# Designing a minibinder against a Nocardia Fic protein

The target is a Fic family protein from Nocardia, or possibly one domain of it: MLPAPLLDLTAYIEPRRDRYYAGLLGVSTQGDWLSWFEFFLEVITEQAHDSLGRALRLDALRSELRGRVAKARSSALLPALIDELFRVPIISINGAKEALNVTHRSATLNLEKLVAAGILVEITRGRQRFFAAPEVLAVMSGEI

The starting design is a 63-residue minibinder: SEEDLNRAQQRMLAAIASGDQARIARAGEEFKREAKKEGDSDDVIRVYFLMFKILYNPVRAHQ

Every structure and effect described here is a computer prediction, evaluated where the two proteins meet, with nothing measured in a lab.

The binder sits on the target mainly through its first and third helices. On helix 1, Gln9, Gln10 and Leu13 lie against the target's Leu24, Val27, Ser28 and Trp33. Helix 3 lays Val47, Tyr48, Leu50, Met51, Ile54 and Leu55 across a hydrophobic surface that includes the target's Trp36, Phe40, Ile123 and Pro134. Salt bridges link the binder to the target's Arg125 and Glu143. Each round makes a change to the best design so far, called the parent, and compares the two.

Round 1. Against the target, changing valine 59 to isoleucine makes for a worse predicted binder. Val59, on helix 3, only grazes the target's Leu9, while the longer isoleucine rests on Met140. The binder shifts, and its Glu2 gains a hydrogen bond to the target's Gly126 backbone. But binder Gln10 leaves Ser28 and Met51 leaves Trp36, losses that seem to outweigh the gains.

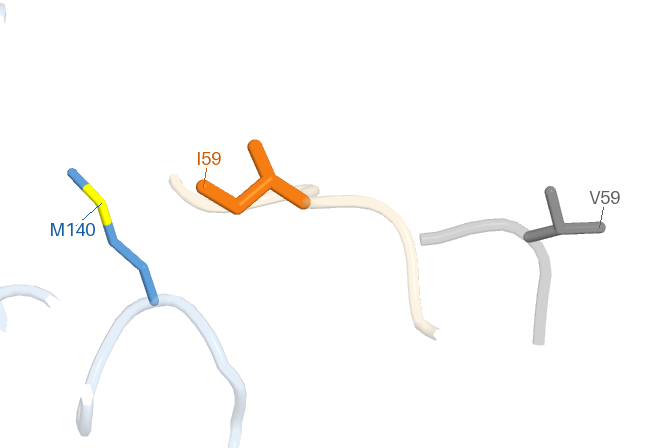
Valine 59 to isoleucine beside the target's Met140, with the old side chain gray, the new one orange and target residues blue. In every panel, a dashed line is a polar contact in that particular model; a bond that most other predictions lack is treated as absent in the text.

Round 2. For the leucine 55 to phenylalanine variant, predicted binding deteriorates sharply. Leu55, on helix 3, nestles against the target's Trp36 and Phe40, and with phenylalanine the binder has no reliable placement. A rigid ring may be too bulky for the space between those aromatics.

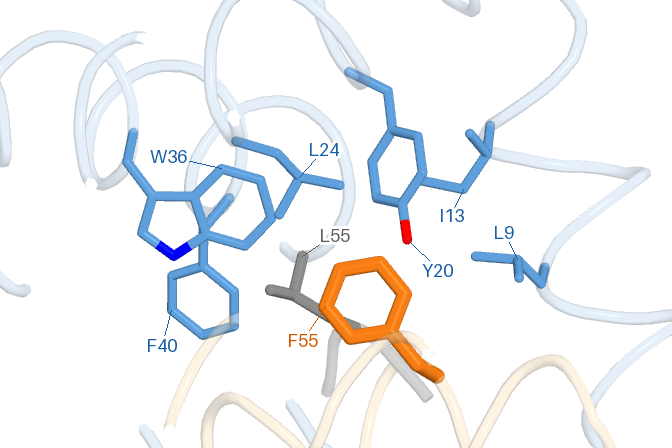
Leucine 55 to phenylalanine, with the target's Leu24, Trp36 and Phe40.

Round 3. Changing glutamate 2 to lysine is expected to leave the binder holding the target far less tightly. Glu2, at the start of helix 1, makes no lasting contact, so contacts do not explain why the modelled complex becomes uncertain. Perhaps the positive charge is unwelcome near the target's Arg125.

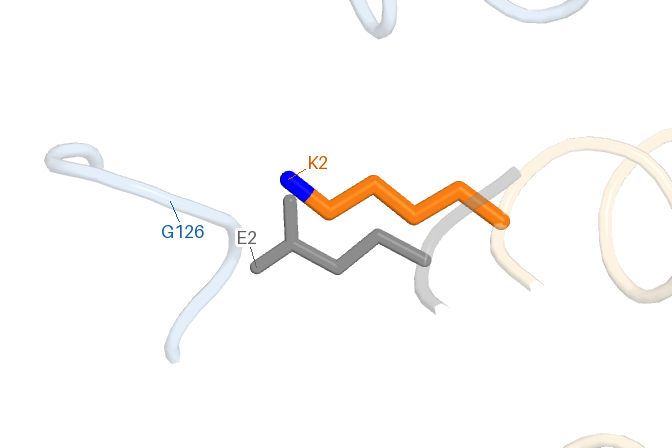
Glutamate 2 to lysine, with the target's Gly126.

Round 4. The next change is aspartate 43 to arginine, and the predicted outcome for binding is a steep decline. Asp43, early in helix 3, sits against Val121 on a target strand. The arginine variant finds no dependable position, possibly because this spot prefers a short, acidic side chain.

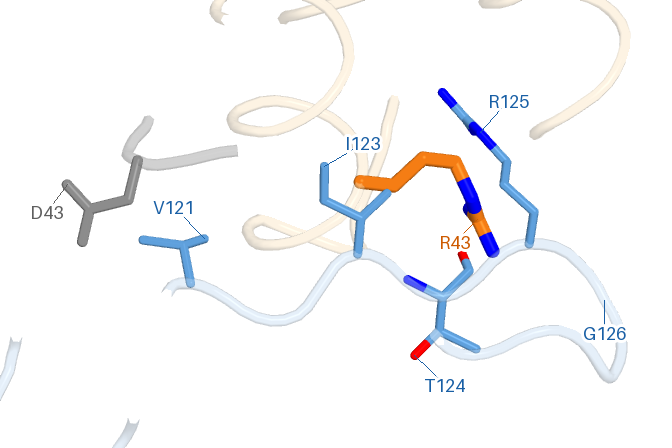
Aspartate 43 to arginine, laid onto the parent's pose near the target's Val121, Ile123 and Arg125.

Round 5. Changing valine 47 to leucine makes for a much worse binder in the model. Val47, on helix 3, fits among the target's Ile123, Ala132 and Pro134. Leucine is also hydrophobic, yet gives no convincing complex, which suggests a pocket that is particular about size and shape.

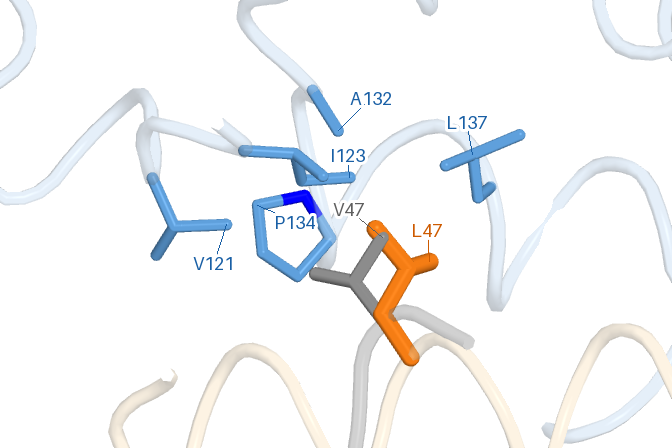
Valine 47 to leucine among the target's Ile123, Ala132 and Pro134.

Round 6. For the glutamine 9 to histidine variant, computed binding falls off badly. The binder's Gln9 lies along the target's Val27 and Trp33, and with histidine the docking becomes unreliable. A stiff ring may be unable to follow that surface as flexible glutamine does.

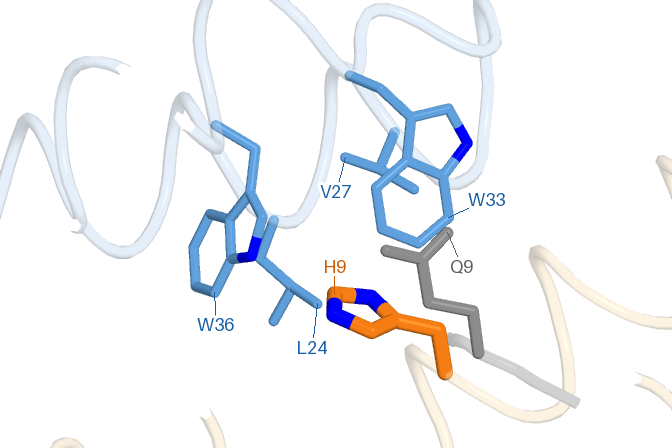
Glutamine 9 to histidine, with the target's Val27, Trp33 and Trp36.

Round 7. Changing aspartate 43 to leucine probably leaves the binder much less tightly bound, according to the prediction. A greasy side chain might seem a natural partner for the target's Val121, but the model cannot place this variant with confidence. As with arginine, the likely cause is added bulk or the missing negative charge.

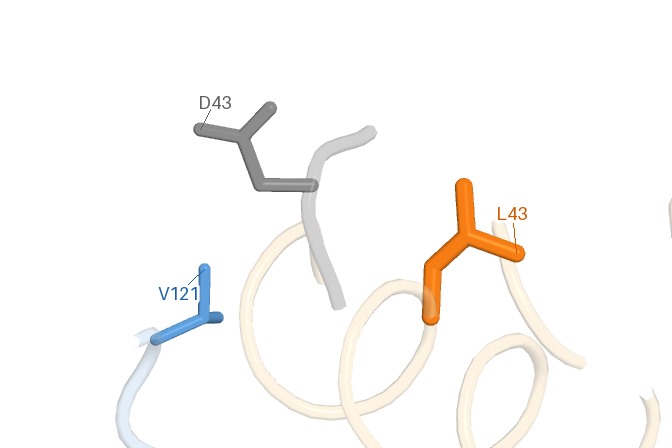
Aspartate 43 to leucine, laid onto the parent's pose beside the target's Val121.

Round 8. Leucine 50 is changed to glutamine, and the result is a large drop in predicted binding. Leu50, midway along helix 3, covers the target's Pro134, Leu137 and Ala138 and reaches Glu143. Glutamine yields no trustworthy arrangement, plausibly because a polar amide is costly to bury on this mostly nonpolar patch.

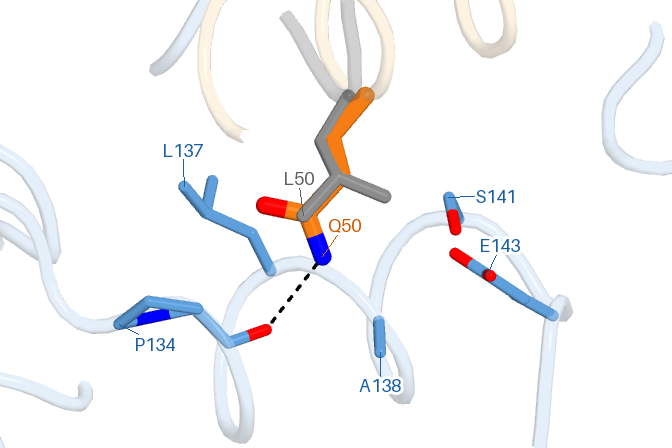
Leucine 50 to glutamine, with the target's Pro134, Leu137, Ala138 and Glu143.

Round 9. Against the target, isoleucine 54 to methionine makes for a far weaker modelled binder. Ile54, a turn further along, presses on the target's Phe40, Met140 and Ser141. With methionine the binder's position is in doubt, so this site may need a compact, branched shape as well as hydrophobicity.

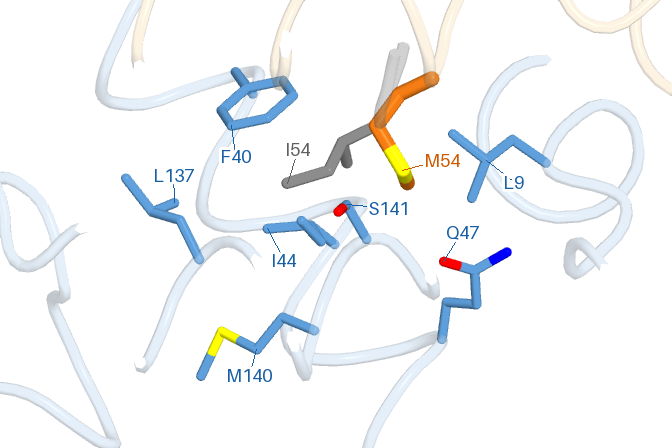
Isoleucine 54 to methionine, with the target's Phe40, Met140 and Ser141.

Round 10. For the leucine 5 to proline variant, binding is predicted to deteriorate. Leu5 just brushes the target's Arg125, and proline keeps no regular contact. The binder moves, bringing its Val47 onto Val121 but pulling Gln10 off Ser28, Leu13 off Leu24 and Tyr48 off Trp33. Losing leucine's bulk may unsettle helix 1, and proline's poor fit in helices could add to that.

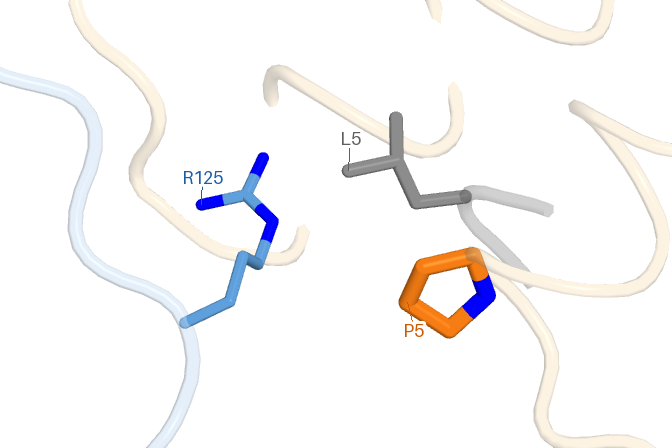
Leucine 5 to proline, with the target's Arg125.

Round 11. Changing asparagine 6 to tyrosine is predicted to leave the binder gripping the target more tightly. Asn6, on helix 1, hardly reaches the target's Gly31 and Trp33, whereas tyrosine lies against both. As the binder resettles, its Gln9 picks up Trp36 and Tyr48 picks up Phe37. The broad ring seems to fill space that asparagine leaves open, and this variant becomes the parent.

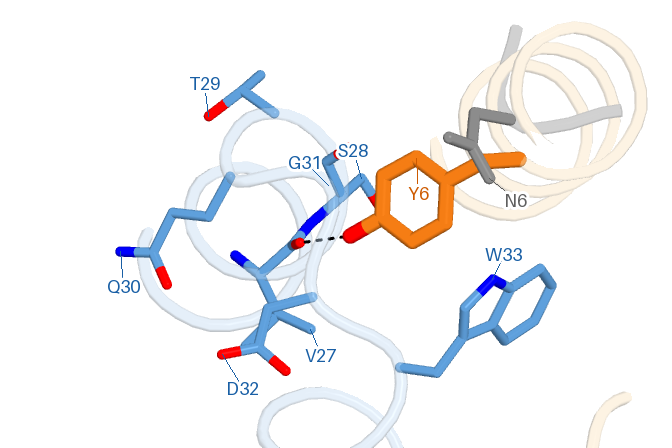
Asparagine 6 to tyrosine, with the target's Val27, Gly31 and Trp33.

Round 12. The change here is valine 47 to glutamine, and the computed outcome is a severe decline. Valine's fit against the target's Ile123, Ala132 and Pro134 gives way to a complex the model cannot pin down. Glutamine, like leucine, is longer than valine, which again points to limited room, and its polarity may make matters worse.

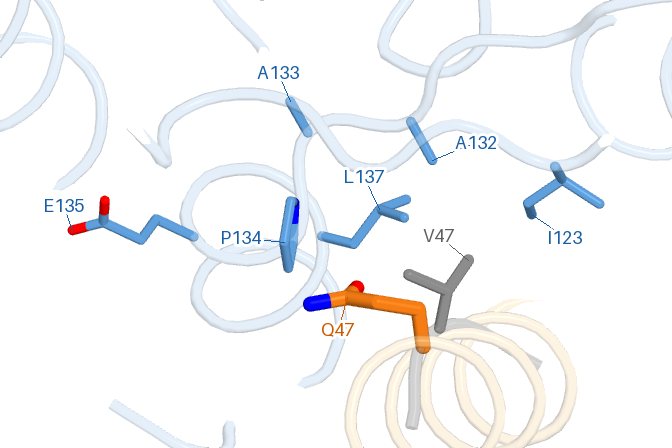
Valine 47 to glutamine, laid onto the parent's pose among the target's Ile123, Ala132 and Pro134.

Round 13. Changing glutamine 10 to leucine makes for a poorer predicted binder. Gln10, on helix 1, rests on the target's Ser28, while leucine only skims Leu24. The binder shifts and its Tyr6 gains Val27, apparently too little to compensate. Glutamine's long, polar side chain may better suit the surface around the serine.

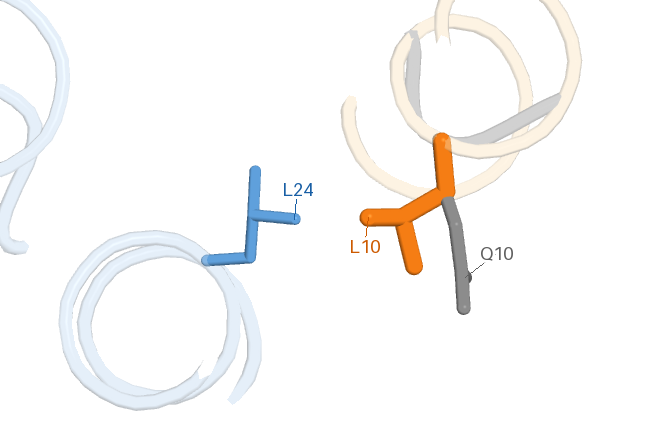
Glutamine 10 to leucine, with the target's Leu24.

Round 14. For the glutamine 10 to histidine variant, modelled binding deteriorates greatly. Histidine likewise trades the target's Ser28 for a faint touch on Leu24. This time the shift also takes binder Tyr6 off Trp33 and Leu13 off Leu24, which may explain the larger penalty. Polarity alone seems insufficient without glutamine's reach and flexibility.

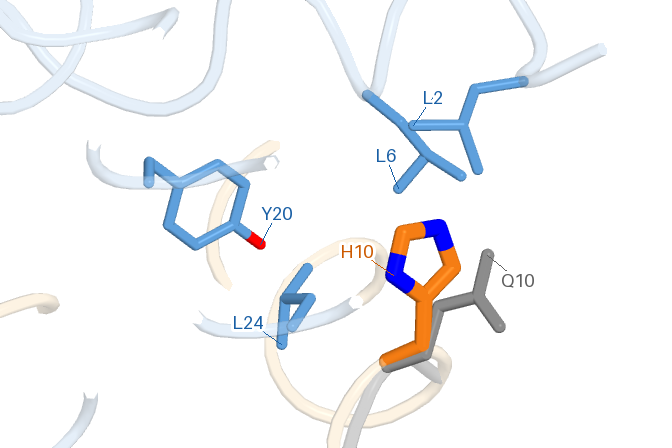
Glutamine 10 to histidine, with the target's Tyr20 and Leu24.

Round 15. Changing leucine 5 to alanine is expected to loosen the binder's hold. In the current parent, Leu5 leans on the target's Trp33. Alanine is too short to keep that contact, although binder Val47 gains Val121 as the complex adjusts. Alanine suits helices well, so this result and the proline one together suggest that the leucine side chain itself matters.

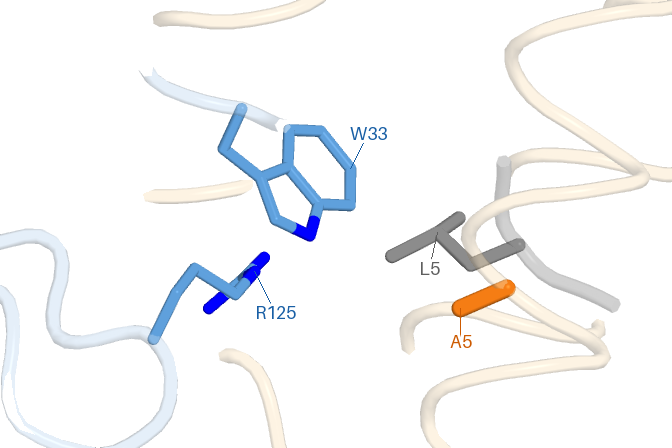
Leucine 5 to alanine, with the target's Trp33 and Arg125.

Round 16. Leucine 13 is changed to histidine, and the outcome is a decline in predicted binding. Leu13, on helix 1, touches the target's Leu24 and Trp36. Histidine keeps Trp36 but swaps Leu24 for Tyr20, with which it forms a hydrogen bond. The binder's Tyr6 moves from Trp33 to Leu24, and its Tyr48 loses packing against Phe37 and Arg125. The new bond appears not to repay that disruption.

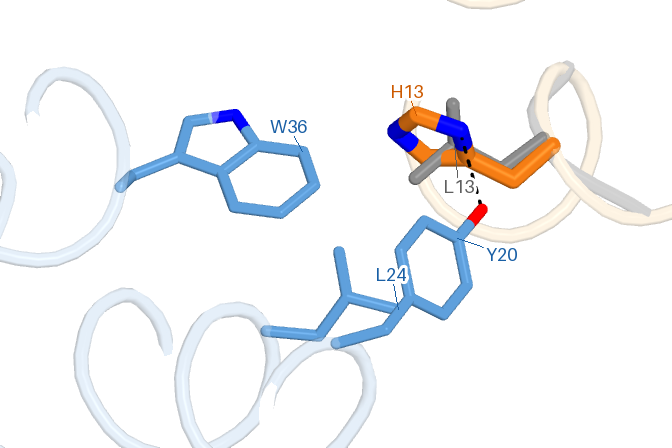
Leucine 13 to histidine, with the target's Tyr20, Leu24 and Trp36.

Round 17. Against the target, aspartate 40 to glutamine makes for a weaker computed binder. Asp40, in the loop before helix 3, forms a salt bridge with the target's Arg125, which neutral glutamine scarcely touches. In the shifted complex, binder Glu2 takes over the bridge and Phe31 meets Trp33, but Tyr48 stops packing against Arg125. The charge seems more useful when supplied from the loop.

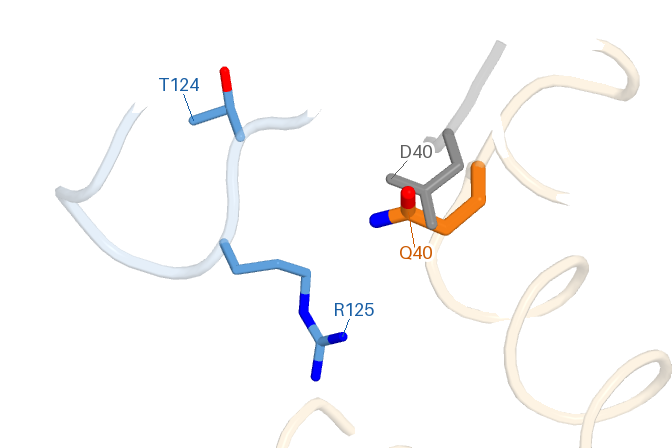
Aspartate 40 to glutamine, with the target's Thr124 and Arg125.

Round 18. For the arginine 60 to tyrosine variant, predicted binding stays about the same. Arg60, near the end of helix 3, has no consistent partner, while tyrosine lies against the target's Arg16 as the binder shifts. This contact at the rim seems to add little, and the parent keeps its arginine.

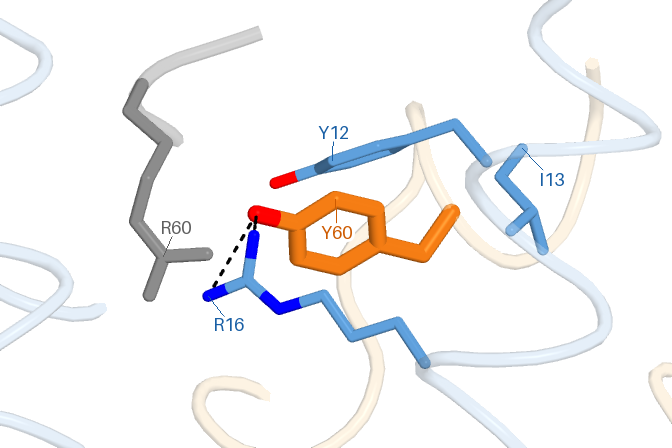
Arginine 60 to tyrosine, with the target's Tyr12, Ile13 and Arg16.

Round 19. Changing proline 58 to alanine probably leaves the binder more tightly bound, the model indicates. Pro58, late in helix 3, makes no sustained contact, and alanine only brushes the target's Val43 and Gln47. The binder repositions, losing the packing of its Tyr48 on Arg125 and Leu55 on Phe40, so contacts do not explain the gain. Removing proline may let the helix end in a more regular shape. The change is kept.

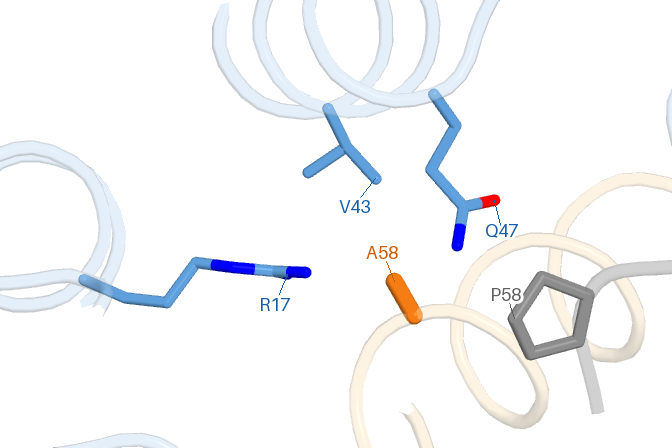
Proline 58 to alanine, with the target's Arg17, Val43 and Gln47.

The best design carries asparagine 6 to tyrosine and proline 58 to alanine. It has a confidently modelled interface and is predicted to bind far better than the starting design: SEEDLYRAQQRMLAAIASGDQARIARAGEEFKREAKKEGDSDDVIRVYFLMFKILYNAVRAHQ

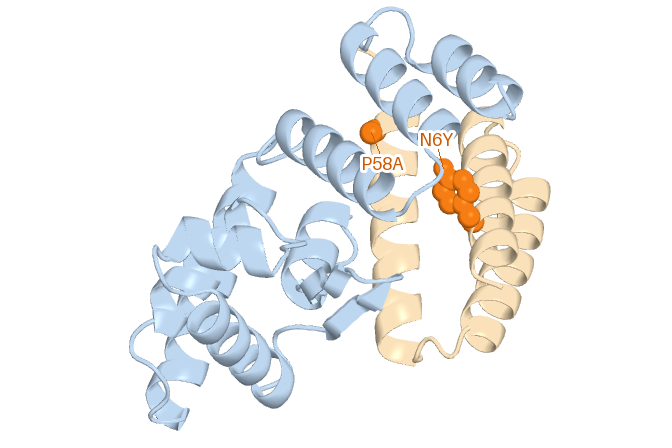
The final complex, with the target pale blue, the binder pale orange and the changed side chains at positions 6 and 58 as orange spheres.

So what does this target want? The predictions favor a closely fitted hydrophobic face on the binder's helix 3: small Val47 against the target's Ile123, Ala132 and Pro134, Leu50 over Leu137 and Ala138, branched Ile54 on Phe40 and Met140, and Leu55 beside Trp36. Binder Tyr48 and Met51 also sit in this core, though neither is varied here.

On helix 1, they favor covering the target's Trp33 and Trp36 region with Leu5, flexible Gln9 and Leu13. An aromatic ring suits binder position 6, where tyrosine ends up on the target's Gly31 and hydrogen-bonded to the Val27 backbone. Glutamine is preferred at 10, although its Ser28 contact is absent from the final model. At the edges, they favor keeping binder Asp40 paired with the target's Arg125, a short acid at 43, glutamate at 2, alanine at 58 and valine at 59.

The predictions argue against longer, bulkier or polar replacements in the helix 3 core, histidine at 9, 10 or 13, trimming Leu5, and removing the negative charges at 2, 40 or 43. They also suggest judging a new contact by what it costs elsewhere, since it often comes with a shift that undoes existing packing.